# Designing an antibody Fv against a Bacillales Tudor domain-containing protein

The target, a Tudor domain-containing protein from Bacillales: MRTVFLHLHDSGQANWNNVYFDFERIPVVGEYVGIKSDGDWYKVEMVVHTPFSKGMCAEVYAVKVDSQKEVKKKLDTAKSGVSFQ

The starting Fv, with each chain numbered sequentially: VH: DVQLQESGPSLVKPSQTLSLTCSVTGDSVTNEHWSWIRKFPGNRLEYMGYVSYRGNAEYNPSLKSRISITRDTSKNQYYLDLNSVTTEDTATYYCANLLRAYWGQGTLVTVSA VL: DIVLTQSPATLSVTPGNSVSLSCRASQSVYKNLHWYQQKSHESPRLLIKYASRRASGIPSRFRGRGRGTRFRLSINSVETEDFGMYFCQQGYNELATFGGGTKLEIK

The predicted pose of the binder on its target:
Amino acid sequence: MRTVFLHLHDSGQANWNNVYFDFERIPVVGEYVGIKSDGDWYKVEMVVHTPFSKGMCAEVYAVKVDSQKEVKKKLDTAKSGVSFQ
Amino acid sequence: DVQLQESGPSLVKPSQTLSLTCSVTGDSVTNEHWSWIRKFPGNRLEYMGYVSYRGNAEYNPSLKSRISITRDTSKNQYYLDLNSVTTEDTATYYCANLLRAYWGQGTLVTVSA
Amino acid sequence: DIVLTQSPATLSVTPGNSVSLSCRASQSVYKNLHWYQQKSHESPRLLIKYASRRASGIPSRFRGRGRGTRFRLSINSVETEDFGMYFCQQGYNELATFGGGTKLEIK
């Protein structure tokens, strides 16, 4: 398990939820993290590796996103390449 | 091994600023987030805030208007300043790192006239 | 704020008997719930991390269980050195909170 310090925020807001979480690996930019099964998704914007720390492996900055819109965007991108059968 | 040791006055008058120092040995204040926690009479614990490895601080919202946590990297120390104290701020104050389970010995600060 | 409610406030026990302490969270903390022991004039000592993992050097008579909102700390065959305060705790930063504690005392 990798301990990560998450900085979770809404776009354009100053309110951050700063919290430690354990992951199987450090999230990478462009991935989504959720800290509750029925909660919001956060898209990772920045990862800062912290090899000097013995308590954590990295800091991860992520912005709240609408999970339904994110899924729809990926499906619409896939469909734009679909040919007729 | 990492050791944390609190120092400062044991008695502070109401309306004054409570100022404490944490001396860190065995690690650098630039390597982790470092916290202040207090225990009131009656054994209630309250997380006060931390200073980050970069020197930024975050505070418990209930204290935000009157708390400051800072550090001095050359002395490997970090500090608590709590303004405008009342008798309700009487507590044992600890410097700590919760993630690594390090605590100082604690220092009792009494606020009275 | 996540409120941790510990019960009972005080627990009297004869050494050799077993006890169980309760901690309830106001919302799910999954397994991110930790237990500390604090004796008079000492710093808190981590007993259990992540609900059920004993910290280094902690005797096997201490056992934690629970997930979500309900957690218990069990002490089998209480020894005289076990008397003192016990706290549950969640979080590690400015949102960290502690339970009100359970005092374990000799009957």

All structures and binding effects here were computed rather than measured.

## Heavy-chain CDR-H1 and CDR-H2

The first candidate, heavy-chain N31R in CDR-H1, left predicted binding about where it was. Arginine lay against the target's F52, as asparagine had, and its charge found no partner. Light-chain Y92 also shifted from the target's Y20 to F21, I35 and K36, with no net benefit. The starting design remained the current lead.

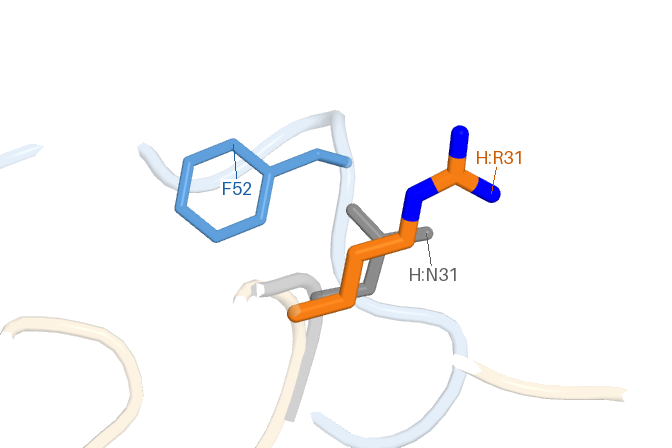
Heavy-chain N31R beside the target's F52, with the old side chain in gray, the new one in orange and target residues in blue. The close-ups each come from a single predicted structure, whose polar contacts are dashed; the text follows the consensus of the predictions, so the two can differ.

Relative to the current lead, heavy-chain Y53D in CDR-H2 made a far poorer predicted binder. The tyrosine had rested against the target's T50, F52, M56 and E59 and hydrogen-bonded to E59. With aspartate, the complex could not be modelled reliably. Losing the ring while bringing a negative charge near E59 is a plausible cause, and the change was dropped.

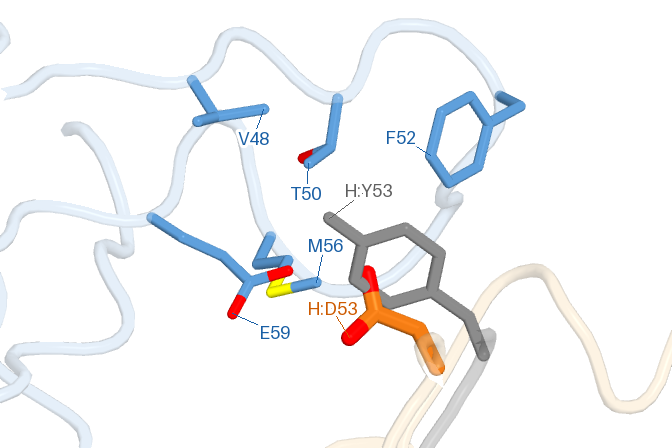
Heavy-chain Y53D with the target's V48, T50, F52, M56 and E59.

Heavy-chain N31Q was probably indistinguishable from the current lead in modelled binding, and was not kept. The longer amide still leaned on the target's F52. Asparagine, arginine and glutamine all made this contact, suggesting that it depends little on length or charge.

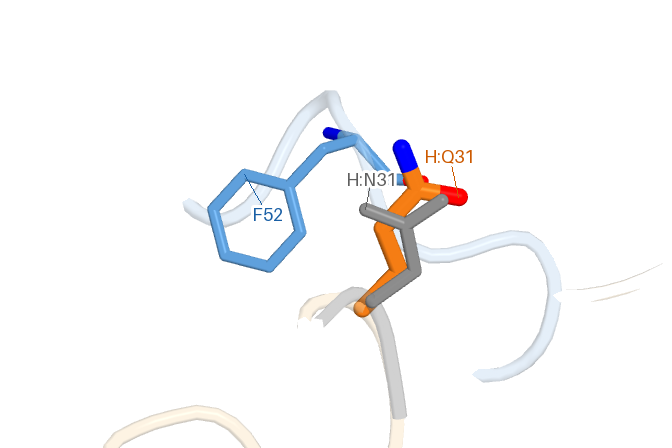
Heavy-chain N31Q next to the target's F52.

Heavy-chain T30V, also in CDR-H1, left predicted affinity much the same and was set aside. Threonine only grazed the target's F52, and so did the similarly shaped valine. Trading a hydroxyl for a methyl seemed to matter little this far out.

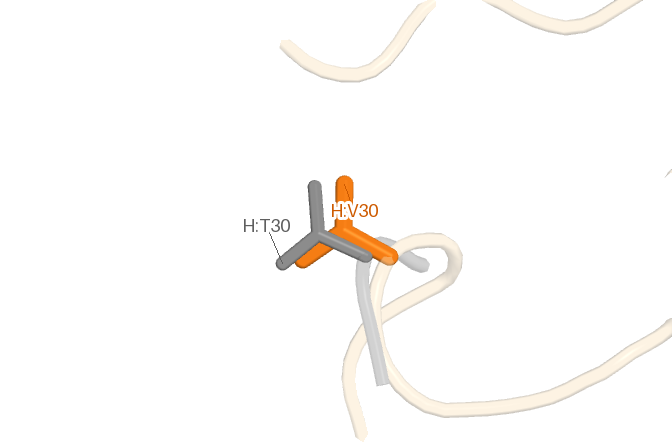
Heavy-chain T30V, with no target residue close enough to be drawn.

## Loops facing the target's strands

Light-chain N93R in CDR-L3 had no clear effect on computed binding and was not adopted. Asparagine had hydrogen-bonded to the backbone of the target's N18, whereas arginine just brushed N17 and V19. Neighboring light-chain E94 gained a backbone hydrogen bond to the target's N17, which may have offset the loss.

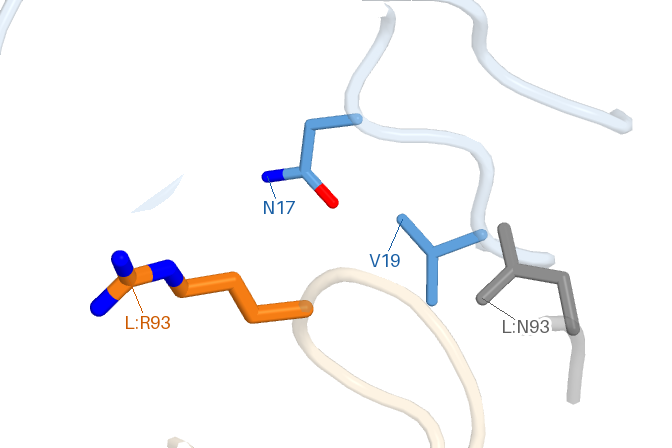
Light-chain N93R near the target's N17 and V19, with the old binder laid onto the new pose.

Heavy-chain Y50W in CDR-H2 gave a roughly equivalent predicted binder. Tyrosine had hardly reached the target's F5 and N18, while the larger tryptophan settled against F5. That extra aromatic contact brought no evident gain, so tyrosine stayed.

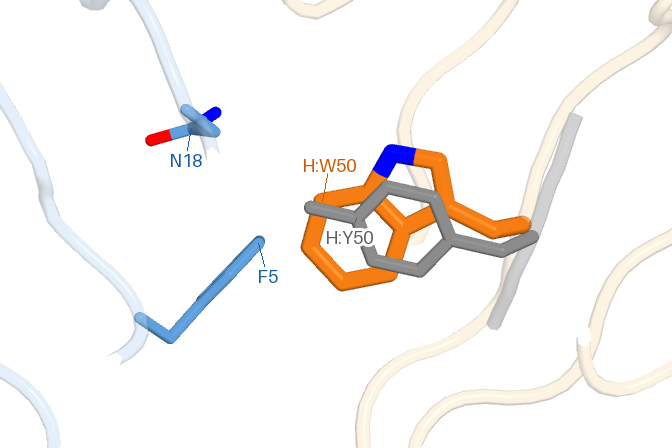
Heavy-chain Y50W with the target's F5 and N18.

Light-chain Y50F in CDR-L2 was expected to bind about as tightly as the current lead, and was passed over. Phenylalanine made fuller contact with the target's D22 than tyrosine had. The hydroxyl had no hydrogen bond to the target in this pose, which may be why removing it cost nothing.

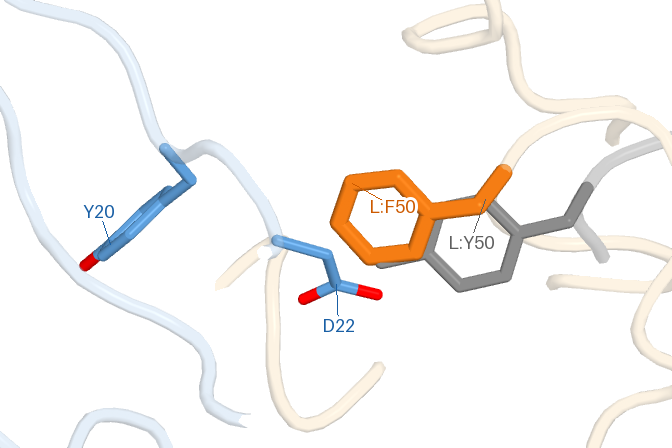
Light-chain Y50F with the target's Y20 and D22.

## CDR-H3 and CDR-H2 along the target's loop

Heavy-chain R100H in CDR-H3 did little to predicted affinity. Arginine had lain against the target's K54 and G55, putting two positive charges close together. Histidine eased that pairing, kept the K54 contact and hydrogen-bonded to the G55 backbone. Light-chain Y30 and Y92 also gained hydrogen bonds to the target's backbone. These contacts looked favorable and do not explain the flat result. The current lead kept its arginine.

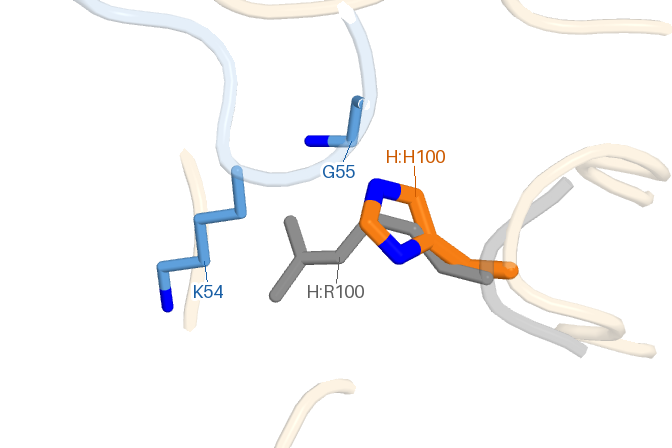
Heavy-chain R100H beside the target's K54 and G55.

Heavy-chain Y53Q weakened predicted binding and was rejected. Glutamine preserved the hydrogen bond to the target's E59 and the contact with F52, but lost tyrosine's packing against T50, M56 and E59. The hydrogen bond alone was apparently not enough: a slim amide cannot cover as much surface as a ring.

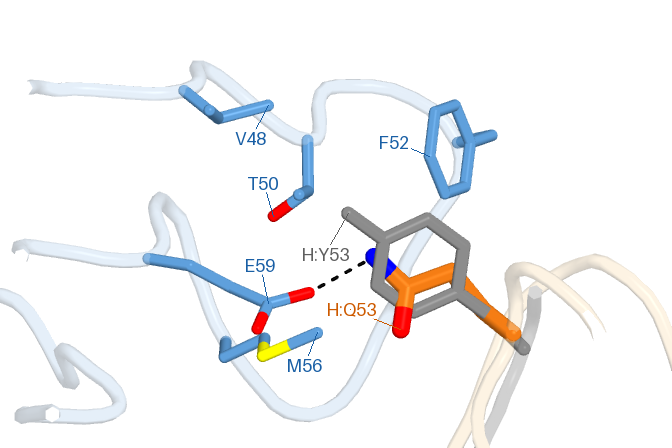
Heavy-chain Y53Q with the target's V48, T50, F52, M56 and E59.

## The light-chain edge

With light-chain N32P in CDR-L1, the Fv was modelled as a comparable binder. Asparagine had only skimmed the target's F21, and proline made no lasting contact. There seemed to be little to lose here in this pose, and the change was not carried forward.

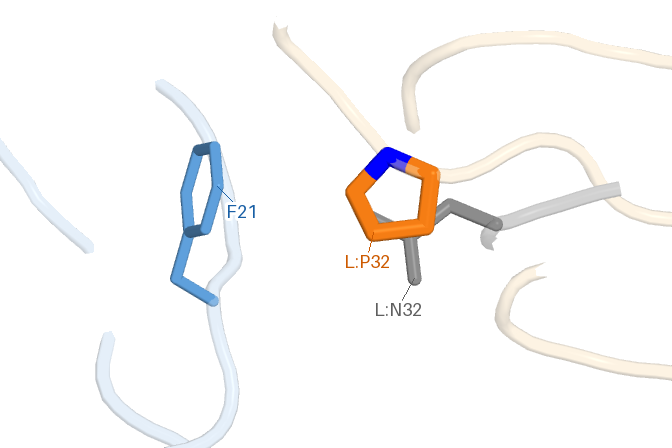
Light-chain N32P near the target's F21.

Light-chain Y92H in CDR-L3 looked neither tighter nor looser in the predictions, and was left out. Tyrosine had lain against the target's Y20, while the smaller histidine held no consistent contact. A new hydrogen bond from light-chain Q27 to the target's K36 may have compensated. Y92 had also wandered between partners in earlier candidates, suggesting it was loosely seated.

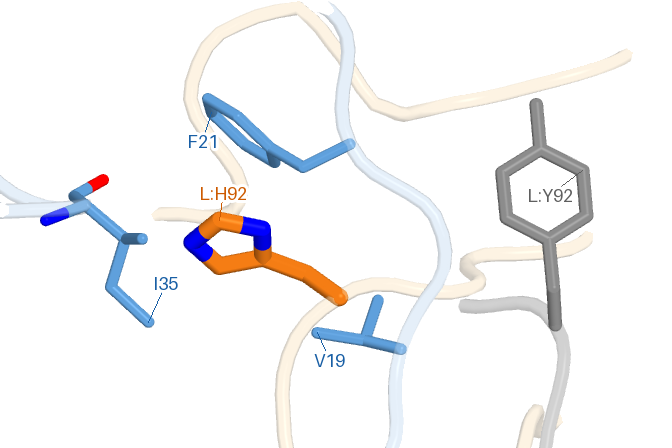
Light-chain Y92H with the target's V19, F21 and I35, the old binder laid onto the new pose.

## Heavy and light chains around the target's Y20

Heavy-chain H33N in CDR-H1 improved predicted affinity. Histidine had pressed against the target's F5, Y20 and M56. Asparagine gave up that packing and formed a hydrogen bond to Y20. A compact amide with a well-placed polar partner may suit this spot better than a bulkier ring, even though it touches less. This candidate became the current lead.

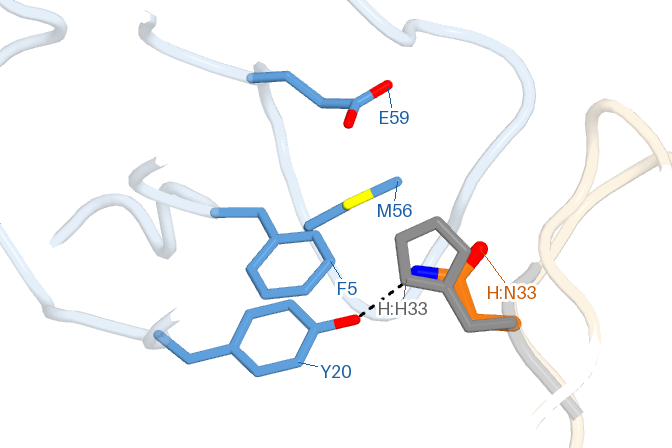
Heavy-chain H33N with the target's F5, Y20, M56 and E59.

Light-chain Y30G in CDR-L1 left computed binding essentially unchanged and was not kept. Tyrosine had made only glancing contact with the target's I35, and glycine made no stable contact, while light-chain N93 came to rest against the target's N18. The ring seemed to contribute little at this stage.

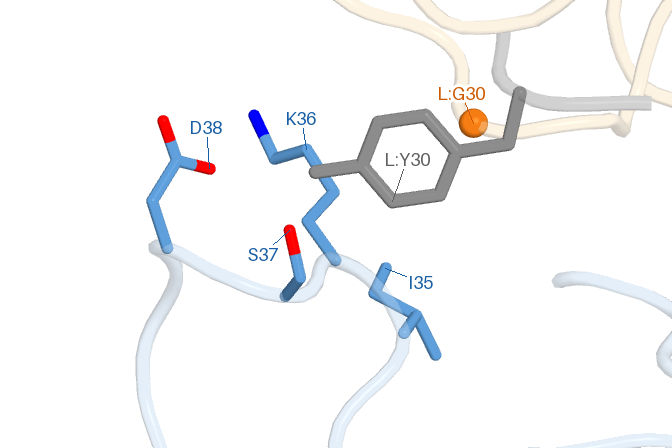
Light-chain Y30G with the target's I35, K36, S37 and D38.

Relative to the current lead, heavy-chain A101G in CDR-H3 made a far better predicted binder. Neither alanine nor glycine kept up any contact with the target, and the differences appeared elsewhere. Light-chain N32 gained a hydrogen bond to the backbone of the target's Y20, light-chain Y50 gained one to T3, and light-chain Y92 moved its packing from Y20 to V19. Heavy-chain Y50 and L99 lost their contacts with the target's F5 and T3, respectively.

Glycine takes less room and allows more backbone conformations, so it may have let the Fv settle with its light chain better engaged. The current lead now carried heavy-chain H33N/A101G.

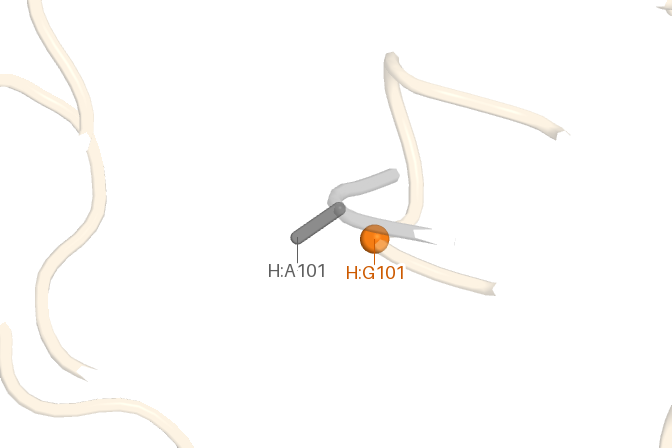
Heavy-chain A101G, with no target residue near enough to be shown.

Light-chain Y50I was predicted to bind far more loosely than the current lead, and was discarded. Isoleucine lay against the target's D22 and could not make tyrosine's hydrogen bond to T3. Light-chain Y92 also lost its contacts with the target's V19 and F21 and its backbone hydrogen bond with Y20, while heavy-chain Y50 and L99 returned to their earlier partners. Y50F had been tolerated, but it kept the ring and was tried before the T3 bond formed. The ring, the hydroxyl or both probably supported the new arrangement.

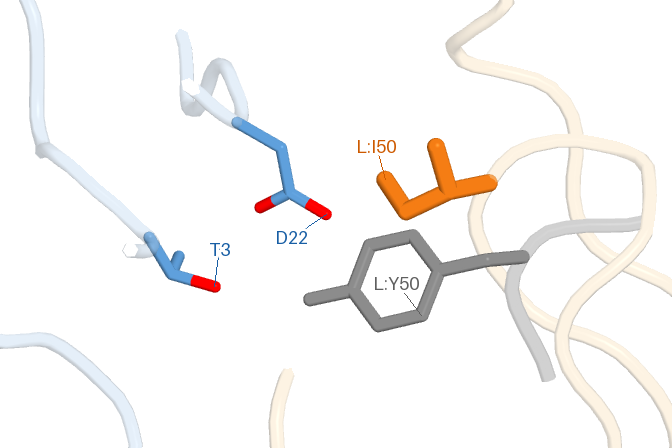
Light-chain Y50I with the target's T3 and D22.

## Heavy-chain contacts from CDR-H1 and CDR-H2

Heavy-chain E32D in CDR-H1 lowered predicted affinity, so glutamate stayed. Glutamate had nestled against the target's S53 and hydrogen-bonded to it and to the backbones of K54 and G55. Aspartate kept all of this except the K54 bond. With the charge unchanged, the likely problem was reach, as aspartate is one methylene shorter.

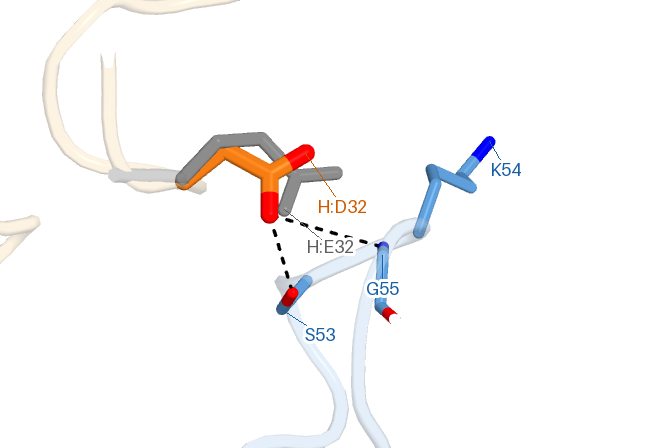
Heavy-chain E32D with the target's S53, K54 and G55.

Heavy-chain Y53P sharply weakened modelled binding and was dropped. Proline touched only the target's F52, losing T50, M56 and the hydrogen bond to E59. The light chain suffered too, with Y50 losing its bond to the target's T3, and Y30 and Y92 leaving F21 and V19. Proline may have distorted the loop, but like aspartate and glutamine it also lacked tyrosine's broad aromatic face.

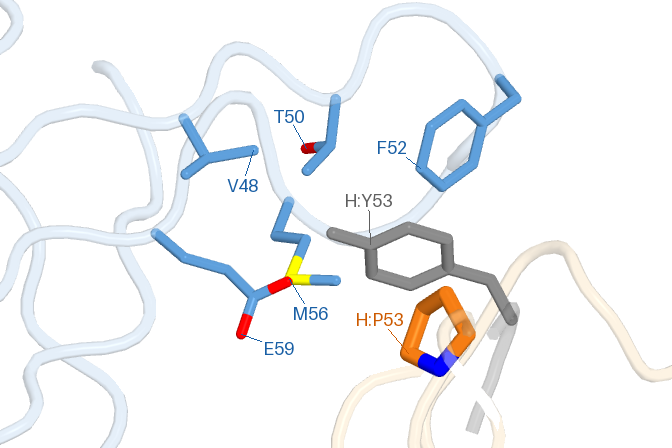
Heavy-chain Y53P with the target's V48, T50, F52, M56 and E59.

Heavy-chain N33H, which restored the original residue, made a far poorer predicted binder than the current lead and was rejected. Histidine again pressed against the target's F5, Y20 and M56, in place of the hydrogen bond to Y20. Light-chain Y30 lost its packing with the target's F21 and I35, and light-chain Y50 its bond to T3. Since heavy-chain G101 was still present, the arrangement it favored appeared to need N33 as well.

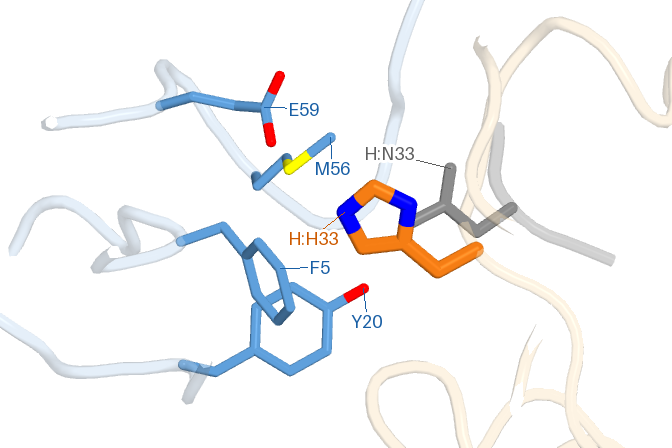
Heavy-chain N33H with the target's F5, Y20, M56 and E59.

## The whole interface

The best design overall carried heavy-chain H33N/A101G. It was predicted to bind far better than the starting Fv, with a confidently modelled interface.

Its sequence: VH: DVQLQESGPSLVKPSQTLSLTCSVTGDSVTNENWSWIRKFPGNRLEYMGYVSYRGNAEYNPSLKSRISITRDTSKNQYYLDLNSVTTEDTATYYCANLLRGYWGQGTLVTVSA VL: DIVLTQSPATLSVTPGNSVSLSCRASQSVYKNLHWYQQKSHESPRLLIKYASRRASGIPSRFRGRGRGTRFRLSINSVETEDFGMYFCQQGYNELATFGGGTKLEIK

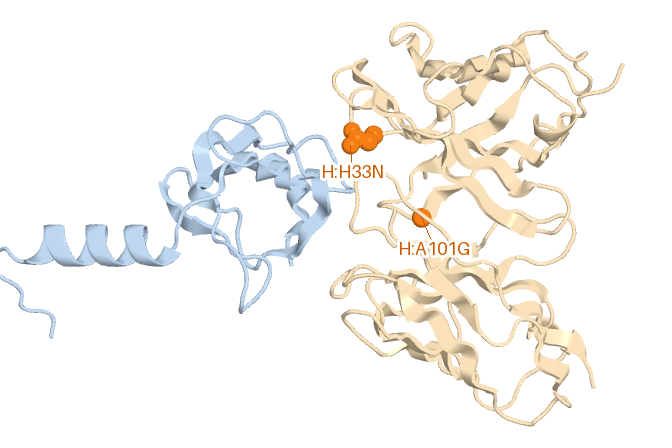
The whole final complex, with the target in pale blue, the binder in pale orange and side chains that differ from the start as orange spheres.

On the heavy chain, the predictions favor tyrosine at 53, covering the target's T50, F52 and M56 and hydrogen-bonding to E59. They favor glutamate at 32, long enough to bond along the target's S53, K54 and G55. They also favor a small amide at 33 for the target's Y20, together with glycine at 101, which seems to act indirectly. Heavy-chain R54 formed a salt bridge with the target's E59 and L99 lay against Y20 and G55, though neither was varied.

On the light chain, the predictions favor tyrosine at 50, bonded to the target's T3. In the final model, light-chain N32, Y92 and E94 hydrogen-bonded to the target's backbone at Y20 or N18, and light-chain Y30 lay against F21 and I35. Changes at light-chain 30, 32 and 92 were neutral only before this arrangement formed, so that tolerance may not carry over.

The changes to avoid, by these predictions, are replacing the ring at heavy-chain 53 with aspartate, glutamine or proline, shortening heavy-chain E32, returning histidine to heavy-chain 33, and putting isoleucine at light-chain 50. Those tried at heavy-chain 30, 31, 50 and 100 and at light-chain 93 offered little. Beyond its one key aromatic patch, this target appears to reward well-placed hydrogen bonds more than added bulk.